# Minibinder mutants against a bacterial peptidyl-prolyl cis-trans isomerase

The target was a bacterial peptidyl-prolyl cis-trans isomerase, an enzyme that speeds rotation about the peptide bond preceding proline. The site combined strand residues with surrounding loops and helices.

Target sequence: MKKLLLILMIGVVFMSCAKEDKVAVISTKFGNMIVEFYDDVAPMHVESFKILADEGYFNKTTFHRVIPGFVIQGGDPNSKDDDRMNDGTGGRAGKFFGIGREDDPASWNLPAEFNDKEHVKGTLSMARSSNPNSGSSQFFICHAATPQLNNQYTVFGQVIEGLEVIDQIVYVDTPRKQNPGYRGPDGDNPLEKVEMNVKLVKRSEAEKK

Starting binder, 74 residues: QNDFPDTFEEFEEELAKLKALAEKSGDPEDMQEYESIKKLYDYMRQYPDENNPYRIFLNQNTRQAIIALRKKLQ

Predicted starting complex, target first:
């Protein structure tokens, strides 16, 4: 009885450890970015992102805002079509976290999970409106250290491989790059789409490439 | 109306118009939303260099917030 219970508890612990660690692979025409998540400091943001990734929600969305020396931003389902003017206006949380209407998934948002992780090159953080509790599906990846964002945006992950892919994305042509006086809402939207696909995999599988 | 203000003067002109629309609506939630946009603009003034990448980011966020509230109020 006591020896059997001890064996069972040890077995349960080993199974939990063996199942733990998934990363995201964000695939683009410039290559892959491998992302580890910060579950401990941003559990709702990480859960939301994983649900959306498993649904294929990010697939064929674009990095629709790229600002050299700052960020690349994506994850808006409105970026899938040819209308450049509505990119940045859409998205939802992966499930109801208590913000929005429970029966209207399009209204679902994330509460802020500000934490002590810094915004450095490769940091994943959640895009939001002026309301801190308006996180949804749109996220950004930092191109450079941006301490101005610390404790004002929710950091939820980090690119651990493929940092150079950020550089390739951030320097693509945009209307503002071609004409610095351009003021349209698509000014930082790549002229040629940079599509992403997002897949969750075990860390060991991502490292094999 | 100017959907793409860039200088502080242009932003202040658009915010003044937006404030008037929010006051006219009579809905306190509209006025609260205006005040949130005004706070974002006031923060943006700490970045006067128009070539600063963070200023570029703040310009677009403030423009989108103004456009969204104006669309709701018109």
């Amino acid at each position: 009885m006591k020896k059997l219970l001890l064996i069972l508890m040890i077995g349960v612990v080993f199974m939990s450890c063996a199942k733990e660690d998934k990363v995201a692979v964000i695939s683009t025409k410039f290559g892959n970015m491998i992302v580890e998540f910060y579950d401990d400091v941003a559990p709702m943001h990480v859960e939301s992102f994983k649900i959306l990734a498993d649904e294929g929600y990010f697939n064929k969305t674009t990095f629709h805002r790229v600002i050299p020396g700052f960020v690349i931003q994506g994850g808006d389902p409105n970026s899938k079509d040819d209308d450049r003017m509505n990119d940045g206006t859409g998205g939802r949380a992966g499930k109801f976290f208590g913000i929005g209407r429970e029966d209207d998934p399009a209204s679902w948002n994330l509460p802020a999970e500000f934490n002590d992780k810094e915004h450095v090159k490769g940091t994943l953080s959640m895009a939001r409106s002026s309301n801190p509790n308006s996180g949804s599906s749109q996220f950004f990846i930092c191109h450079a250290a941006t301490p101005q964002l610390n404790n004002q945006y929710t950091v939820f992950g980090q690119v651990i491989e493929g940092l150079e892919v950020i550089d390739q994305i951030v320097y693509v042509d945009t209307p503002r790059k071609q004409n610095p006086g351009y003021r349209g809402p698509d000014g930082d939207n790549p002229l040629e789409k940079v599509e992403m696909n997002v897949k969750l995999v075990k860390r060991s599988e991502a490292e094999k490439k | 109306q100017n959907d793409f203000p860039d200088t502080f003067e242009e932003f202040e002109e658009e915010l003044a118009k937006l404030k008037a629309l929010a006051e006219k609506s009579g809905d306190p939630e509209d006025m609260q939303e205006y005040e949130s946009i005004k706070k974002l603009y006031d923060y943006m003034r700490q970045y006067p260099d128009e070539n600063n990448p963070y200023r570029i980011f703040l310009n677009q966020n403030t423009r989108q917030a103004i456009i969204a509230l104006r669309k709701k109020l018109q």

On the target, Ile67, Phe70, Leu149 and Tyr153 offered nonpolar surface, while Arg65, Arg176 and Arg183 supplied positive charge. The binder met this site mainly through helix 3. Each mutant was made from and compared with the template, meaning the best design so far. All structures and effects on binding described here were predicted by computation, not measured.

## Y54H

Binder Tyr54, on helix 3, lay against target Phe70, Gln148 and Leu149. Replacing it with histidine had a large negative predicted effect. The mutant could not be placed reliably on the target, perhaps because the smaller, more polar ring covered this largely nonpolar patch poorly.

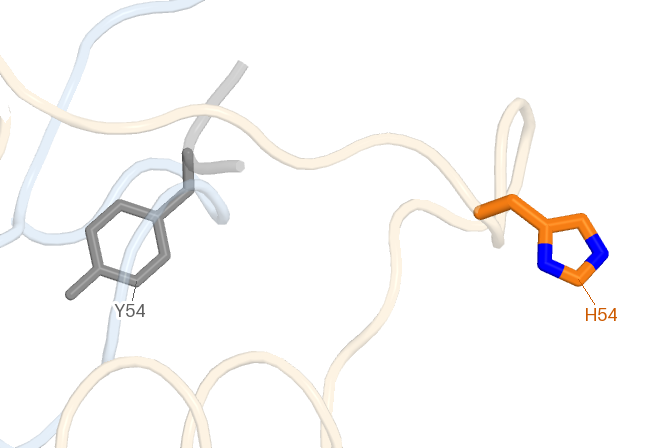
Y54H, with the template laid onto the mutant's pose; close-ups show the old side chain in gray, the new one in orange and any target residues in blue. Only one of the repeated predictions is pictured each time, with dashes for its possible hydrogen bonds; only those that persist from model to model count as bonds in the text.

## R63E

Binder Arg63, on helix 3, sat near the like charge of target Arg176 and was changed to glutamate. The predicted effect was strongly negative, and no dependable pose emerged. Reversing the charge might have been expected to relieve repulsion, so the contacts did not explain this result.

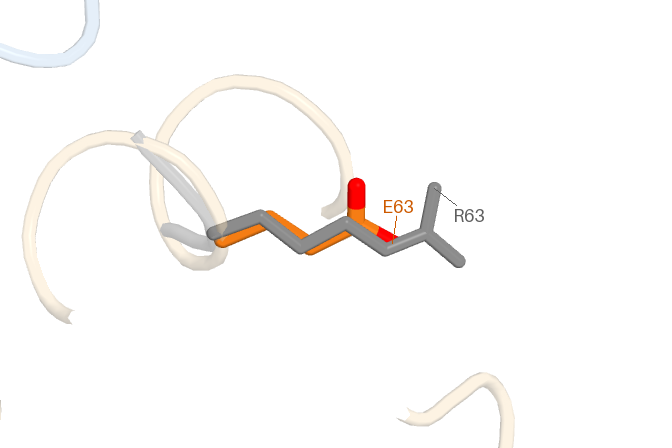
R63E, with the template laid onto the mutant's pose.

## Q60E

Glutamate replaced binder Gln60, a helix 3 residue that grazed target Arg65, Arg176, Gly184, Pro185 and Asp188. The mutation had a large negative predicted effect and left the binder's placement uncertain. A negative charge near target Asp188 may have been unfavorable despite the neighboring arginines.

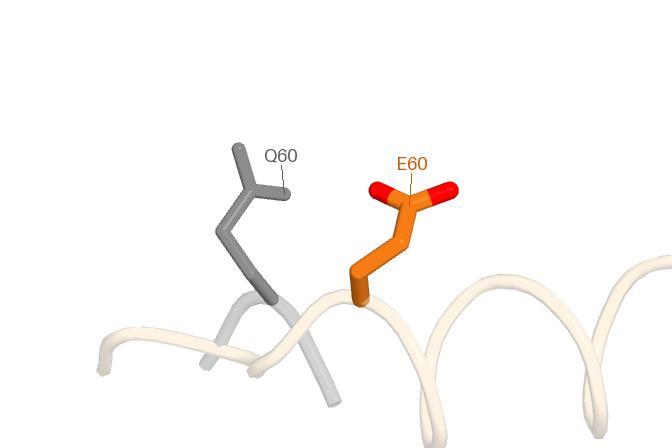
Q60E, with the template superimposed on the mutant.

## I56Q

Binder Ile56, on helix 3, lightly touched target Ile67, Arg176 and Asp188. With glutamine in its place, the predicted effect was negative. No reliable pose was found; a polar amide probably made a poorer neighbor for target Ile67 than a branched hydrocarbon did.

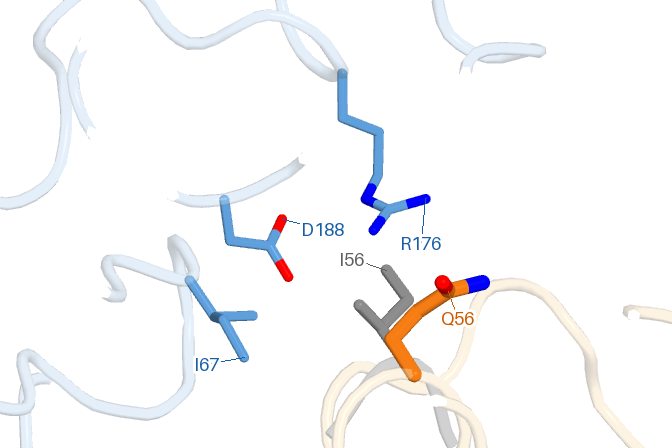
I56Q beside target Ile67, Arg176 and Asp188.

## E10K

On helix 1, binder Glu10 formed a salt bridge with target Arg183. Its mutation to lysine had a negative predicted effect. The modelled complex became uncertain, plausibly because an attraction to the arginine had turned into a repulsion.

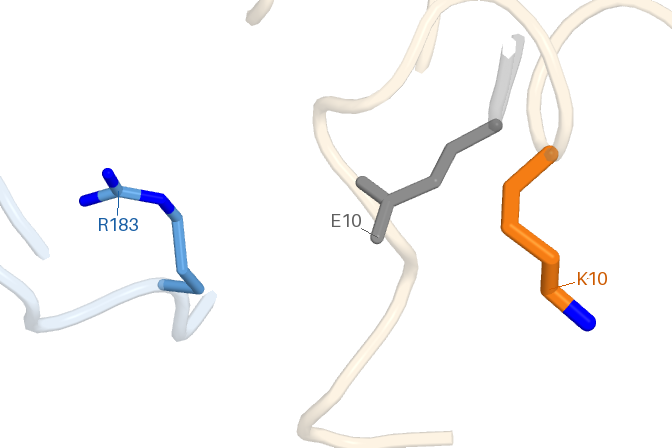
E10K beside target Arg183.

## N61D

Binder Asn61, on helix 3, made a hydrogen bond to target Arg65 and was exchanged for aspartate. The predicted effect was strongly negative, with no trustworthy pose. Aspartate can pair with arginine, so the reason was unclear, although the cost of stripping water from a charged group may have contributed.

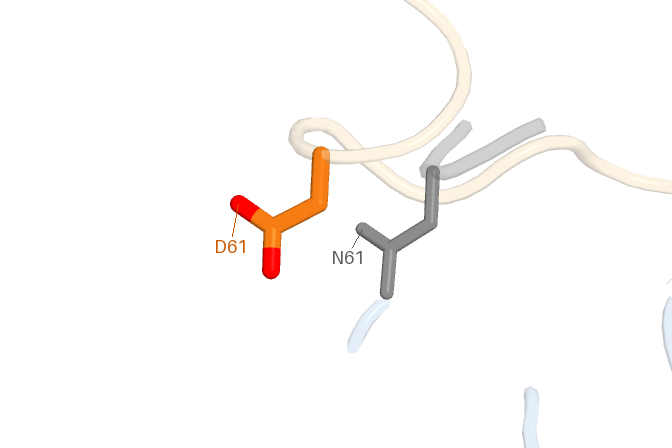
N61D, with the template overlaid on the mutant.

## Y43I

Isoleucine replaced binder Tyr43, which reached from helix 2 to brush target Gln148 and Gln152. The predicted effect was large and positive, and this mutant became the template.

Ile43 itself had no lasting contact with the target. Elsewhere, binder Ser36 gained contact with target Ser130, binder Pro53 with target Phe70, and binder Phe57 with target Val71. Binder Arg63 was no longer close to target Arg176, and binder Phe4 lost contact with target Gly184. The benefit therefore seemed indirect: removing a bulky ring at the rim may have let helices 2 and 3 settle more closely onto the site.

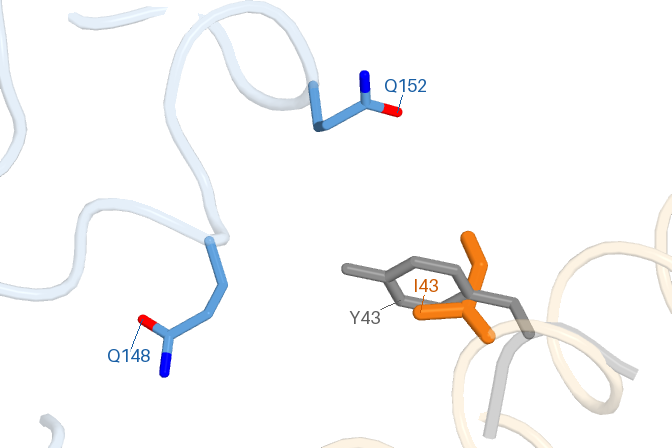
Y43I beside target Gln148 and Gln152.

## F57I

Binder Phe57, on helix 3, nestled among target Arg65, Ile67, Phe70, Val71 and Tyr153, with a backbone hydrogen bond to Arg65. Changing it to isoleucine had a strongly negative predicted effect. The binder adopted a different pose, with Ile57 against target Val41 and Pro43. A shorter, branched side chain probably could not fill the pocket that had held the flat ring.

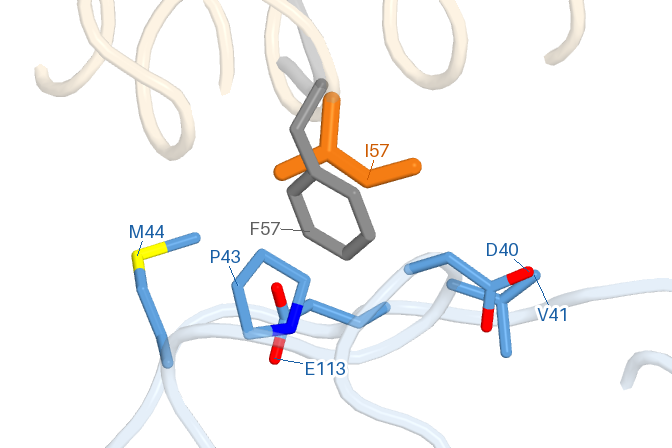
F57I, with the template laid onto the mutant's pose, near target Asp40, Val41, Pro43, Met44 and Glu113.

## S36F

Binder Ser36, on helix 2, rested against target Ser130 and was mutated to phenylalanine. The predicted effect was positive, and S36F joined Y43I in the template.

The ring lay along target Ser130, Asn131 and Pro132, probably covering loop surface that serine was too small to reach. Proline rings are common packing partners for aromatic side chains. Binder Gln60 also gained contact with target Pro185, and binder Glu50 took over from Glu10 in a salt bridge with target Arg183.

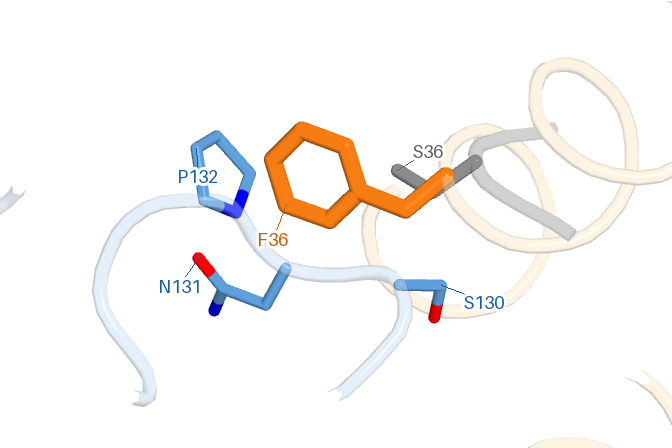
S36F beside target Ser130, Asn131 and Pro132.

## Q60H

In this template, binder Gln60 leaned on target Arg65 and Pro185. Histidine at this position gave a large negative predicted effect and no convincing pose. Since glutamate had also fared badly, the position seemed to suit a neutral, flexible amide better than either a charge or a rigid ring.

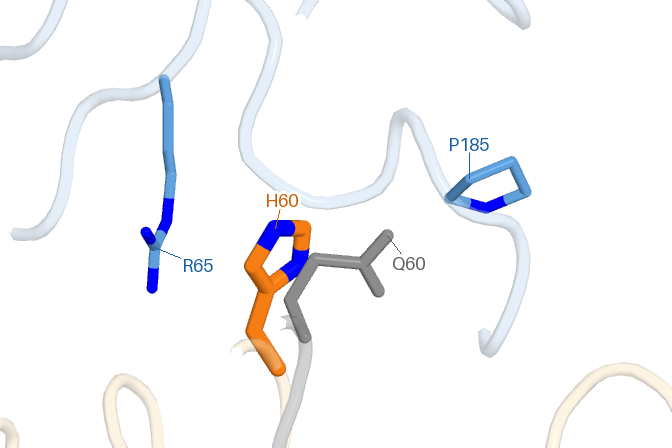
Q60H beside target Arg65 and Pro185.

## R63S

Binder Arg63, now hydrogen-bonded to the backbone of target Arg183, was shortened to serine. The predicted effect was roughly neutral, and the template kept its arginine.

Ser63 made no persistent target contact. Target Arg183 lost its salt bridges to binder Asp6 and Glu50, but gained contact with binder Asp3 and backbone hydrogen bonding with binder Phe4. Binder Gln60 also came away from target Pro185. These gains and losses may have balanced, suggesting that the hydrogen bond from Arg63 was dispensable.

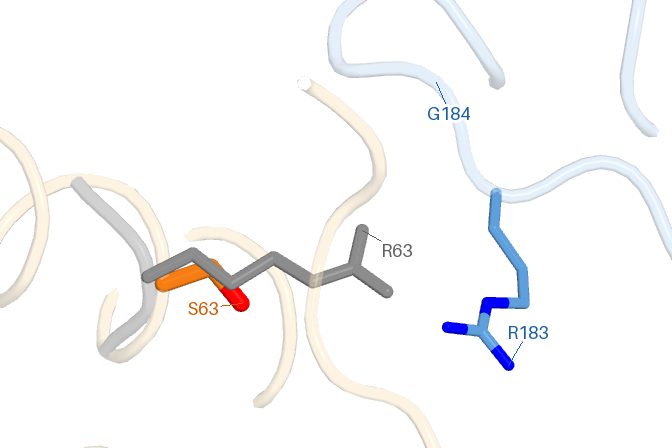
R63S beside target Arg183 and Gly184.

## Q64N

Binder Gln64, on helix 3, skimmed target Asp87 and Gly88 and was changed to asparagine, the same amide on a shorter stem. The predicted effect was strongly negative, and the pose was unresolved. Reach may have mattered, but such faint contacts did not account for the size of the effect.

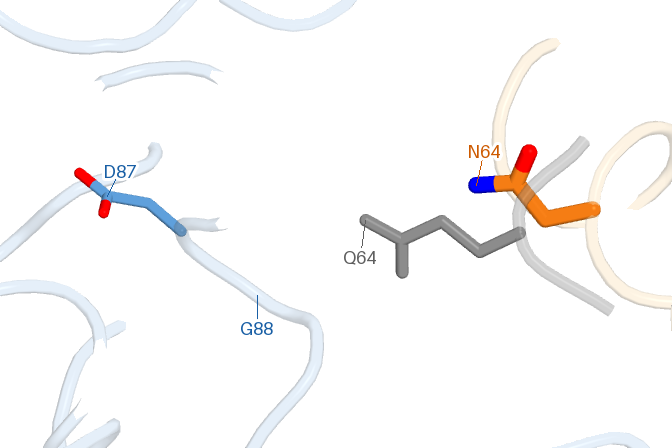
Q64N beside target Asp87 and Gly88.

## R63Y

Tyrosine replaced binder Arg63, the hydrogen-bond partner of the target's Arg183 backbone. A large negative predicted effect followed, without a reliable pose. Because serine had been tolerated, losing arginine was unlikely to be the cause. Tyrosine's rigid bulk, like glutamate's charge earlier, may have brought a penalty of its own.

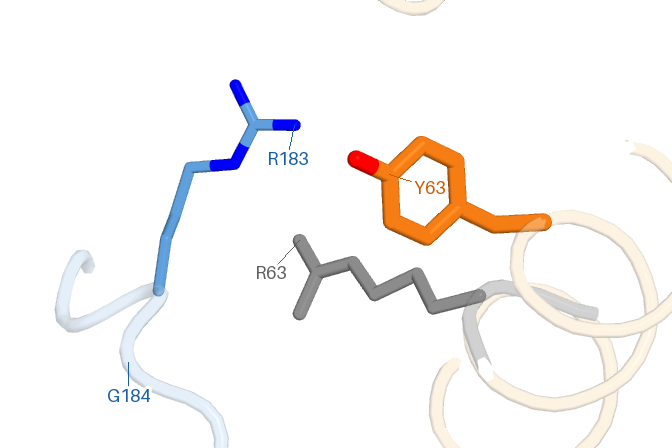
R63Y beside target Arg183 and Gly184.

## I37S

Binder Ile37, on helix 2, made only glancing contact with target Ser130. For its mutation to serine, the predicted effect was strongly negative. The binder had no well-defined position on the target. The interface contact explained little, though losing a hydrophobic side chain might have loosened the binder's own helix packing.

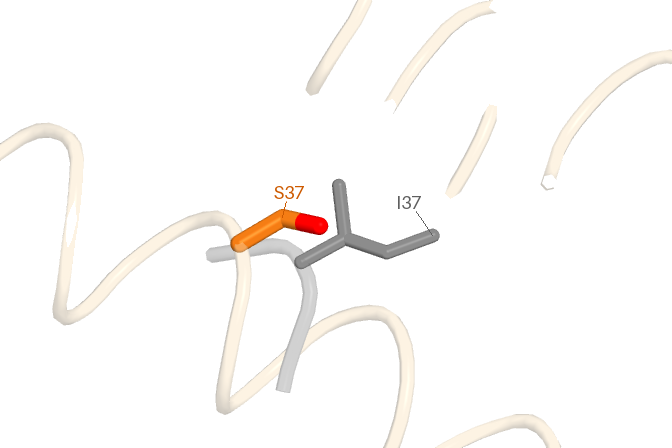
I37S, with the template superimposed on the mutant.

## F36Y

Binder Phe36, lying along target Ser130, Asn131 and Pro132, was changed to tyrosine. This had a positive predicted effect, and the mutation was carried into the template. Tyr36 touched the same residues, so the contacts did not explain the gain. The hydroxyl may have suited the partly polar loop while the ring preserved the packing.

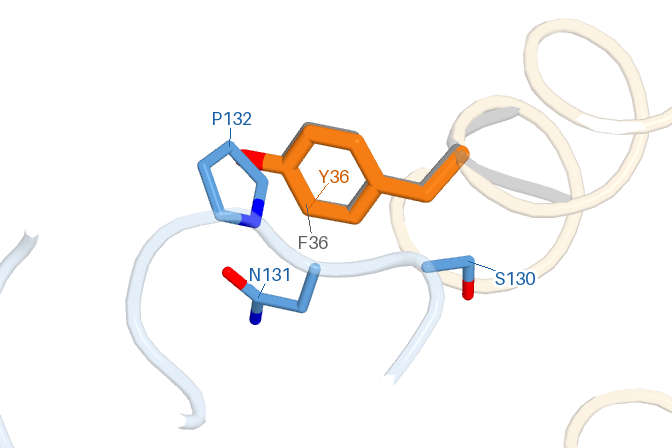
F36Y beside target Ser130, Asn131 and Pro132.

## L40E

Glutamate replaced binder Leu40, a helix 2 residue resting on target Ser130. The predicted effect was large and negative. The binder shifted to another pose, in which Glu40 formed a hydrogen bond with target Tyr153. The original arrangement probably accommodated a nonpolar side chain here more readily than a charge.

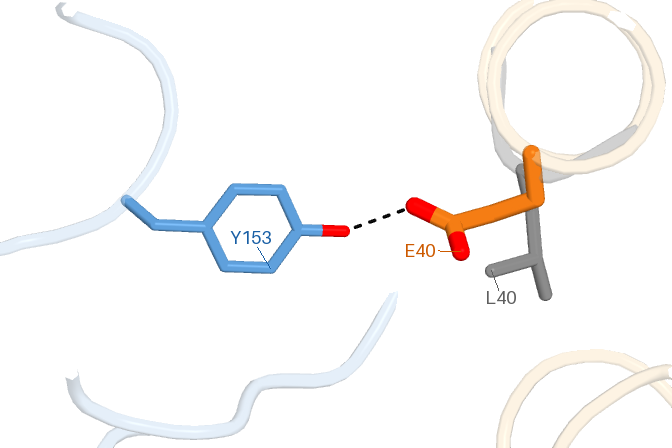
L40E, with the template laid onto the mutant's pose, near target Tyr153.

## Y43I with S36Y

The best design overall carried Y43I and S36Y, the latter reached by way of phenylalanine. Relative to the starting binder, their combined predicted effect was large and positive, and the interface was modelled with confidence.

Final sequence: QNDFPDTFEEFEEELAKLKALAEKSGDPEDMQEYEYIKKLYDIMRQYPDENNPYRIFLNQNTRQAIIALRKKLQ

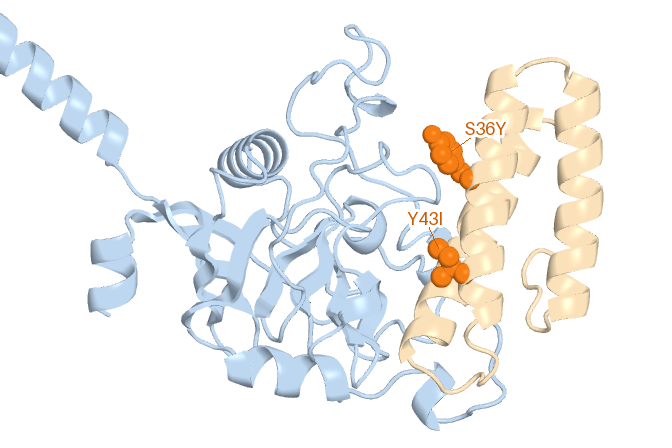
The whole final complex, with the target in pale blue, the binder in pale orange and the mutated binder side chains Tyr36 and Ile43 as orange spheres.

The predictions favored an interface built around aromatic residues on binder helix 3: Phe57 in the pocket formed by target Arg65, Ile67, Phe70, Val71 and Tyr153, and binder Tyr54 against target Phe70, Gln148 and Leu149. Around these, they favored nonpolar Ile56 and the neutral amides Gln60, Asn61 and Gln64 on the binder, with Asn61 hydrogen-bonded to target Arg65.

On binder helix 2, they favored an aromatic residue at position 36, preferably tyrosine, against the target's Ser130 to Pro132 loop, along with aliphatic side chains at binder positions 37, 40 and 43. Target Arg183 paired with acidic binder residues, Asp6 in the final design, while binder position 63 accepted arginine or serine.

The binder changes to avoid, according to the predictions, were smaller side chains at 54, 57 or 64, polar ones at 37 or 56, lysine at 10, histidine at 60 and tyrosine at 63. Despite the site's arginines, an acidic residue at binder position 40, 60, 61 or 63 had a strongly negative predicted effect.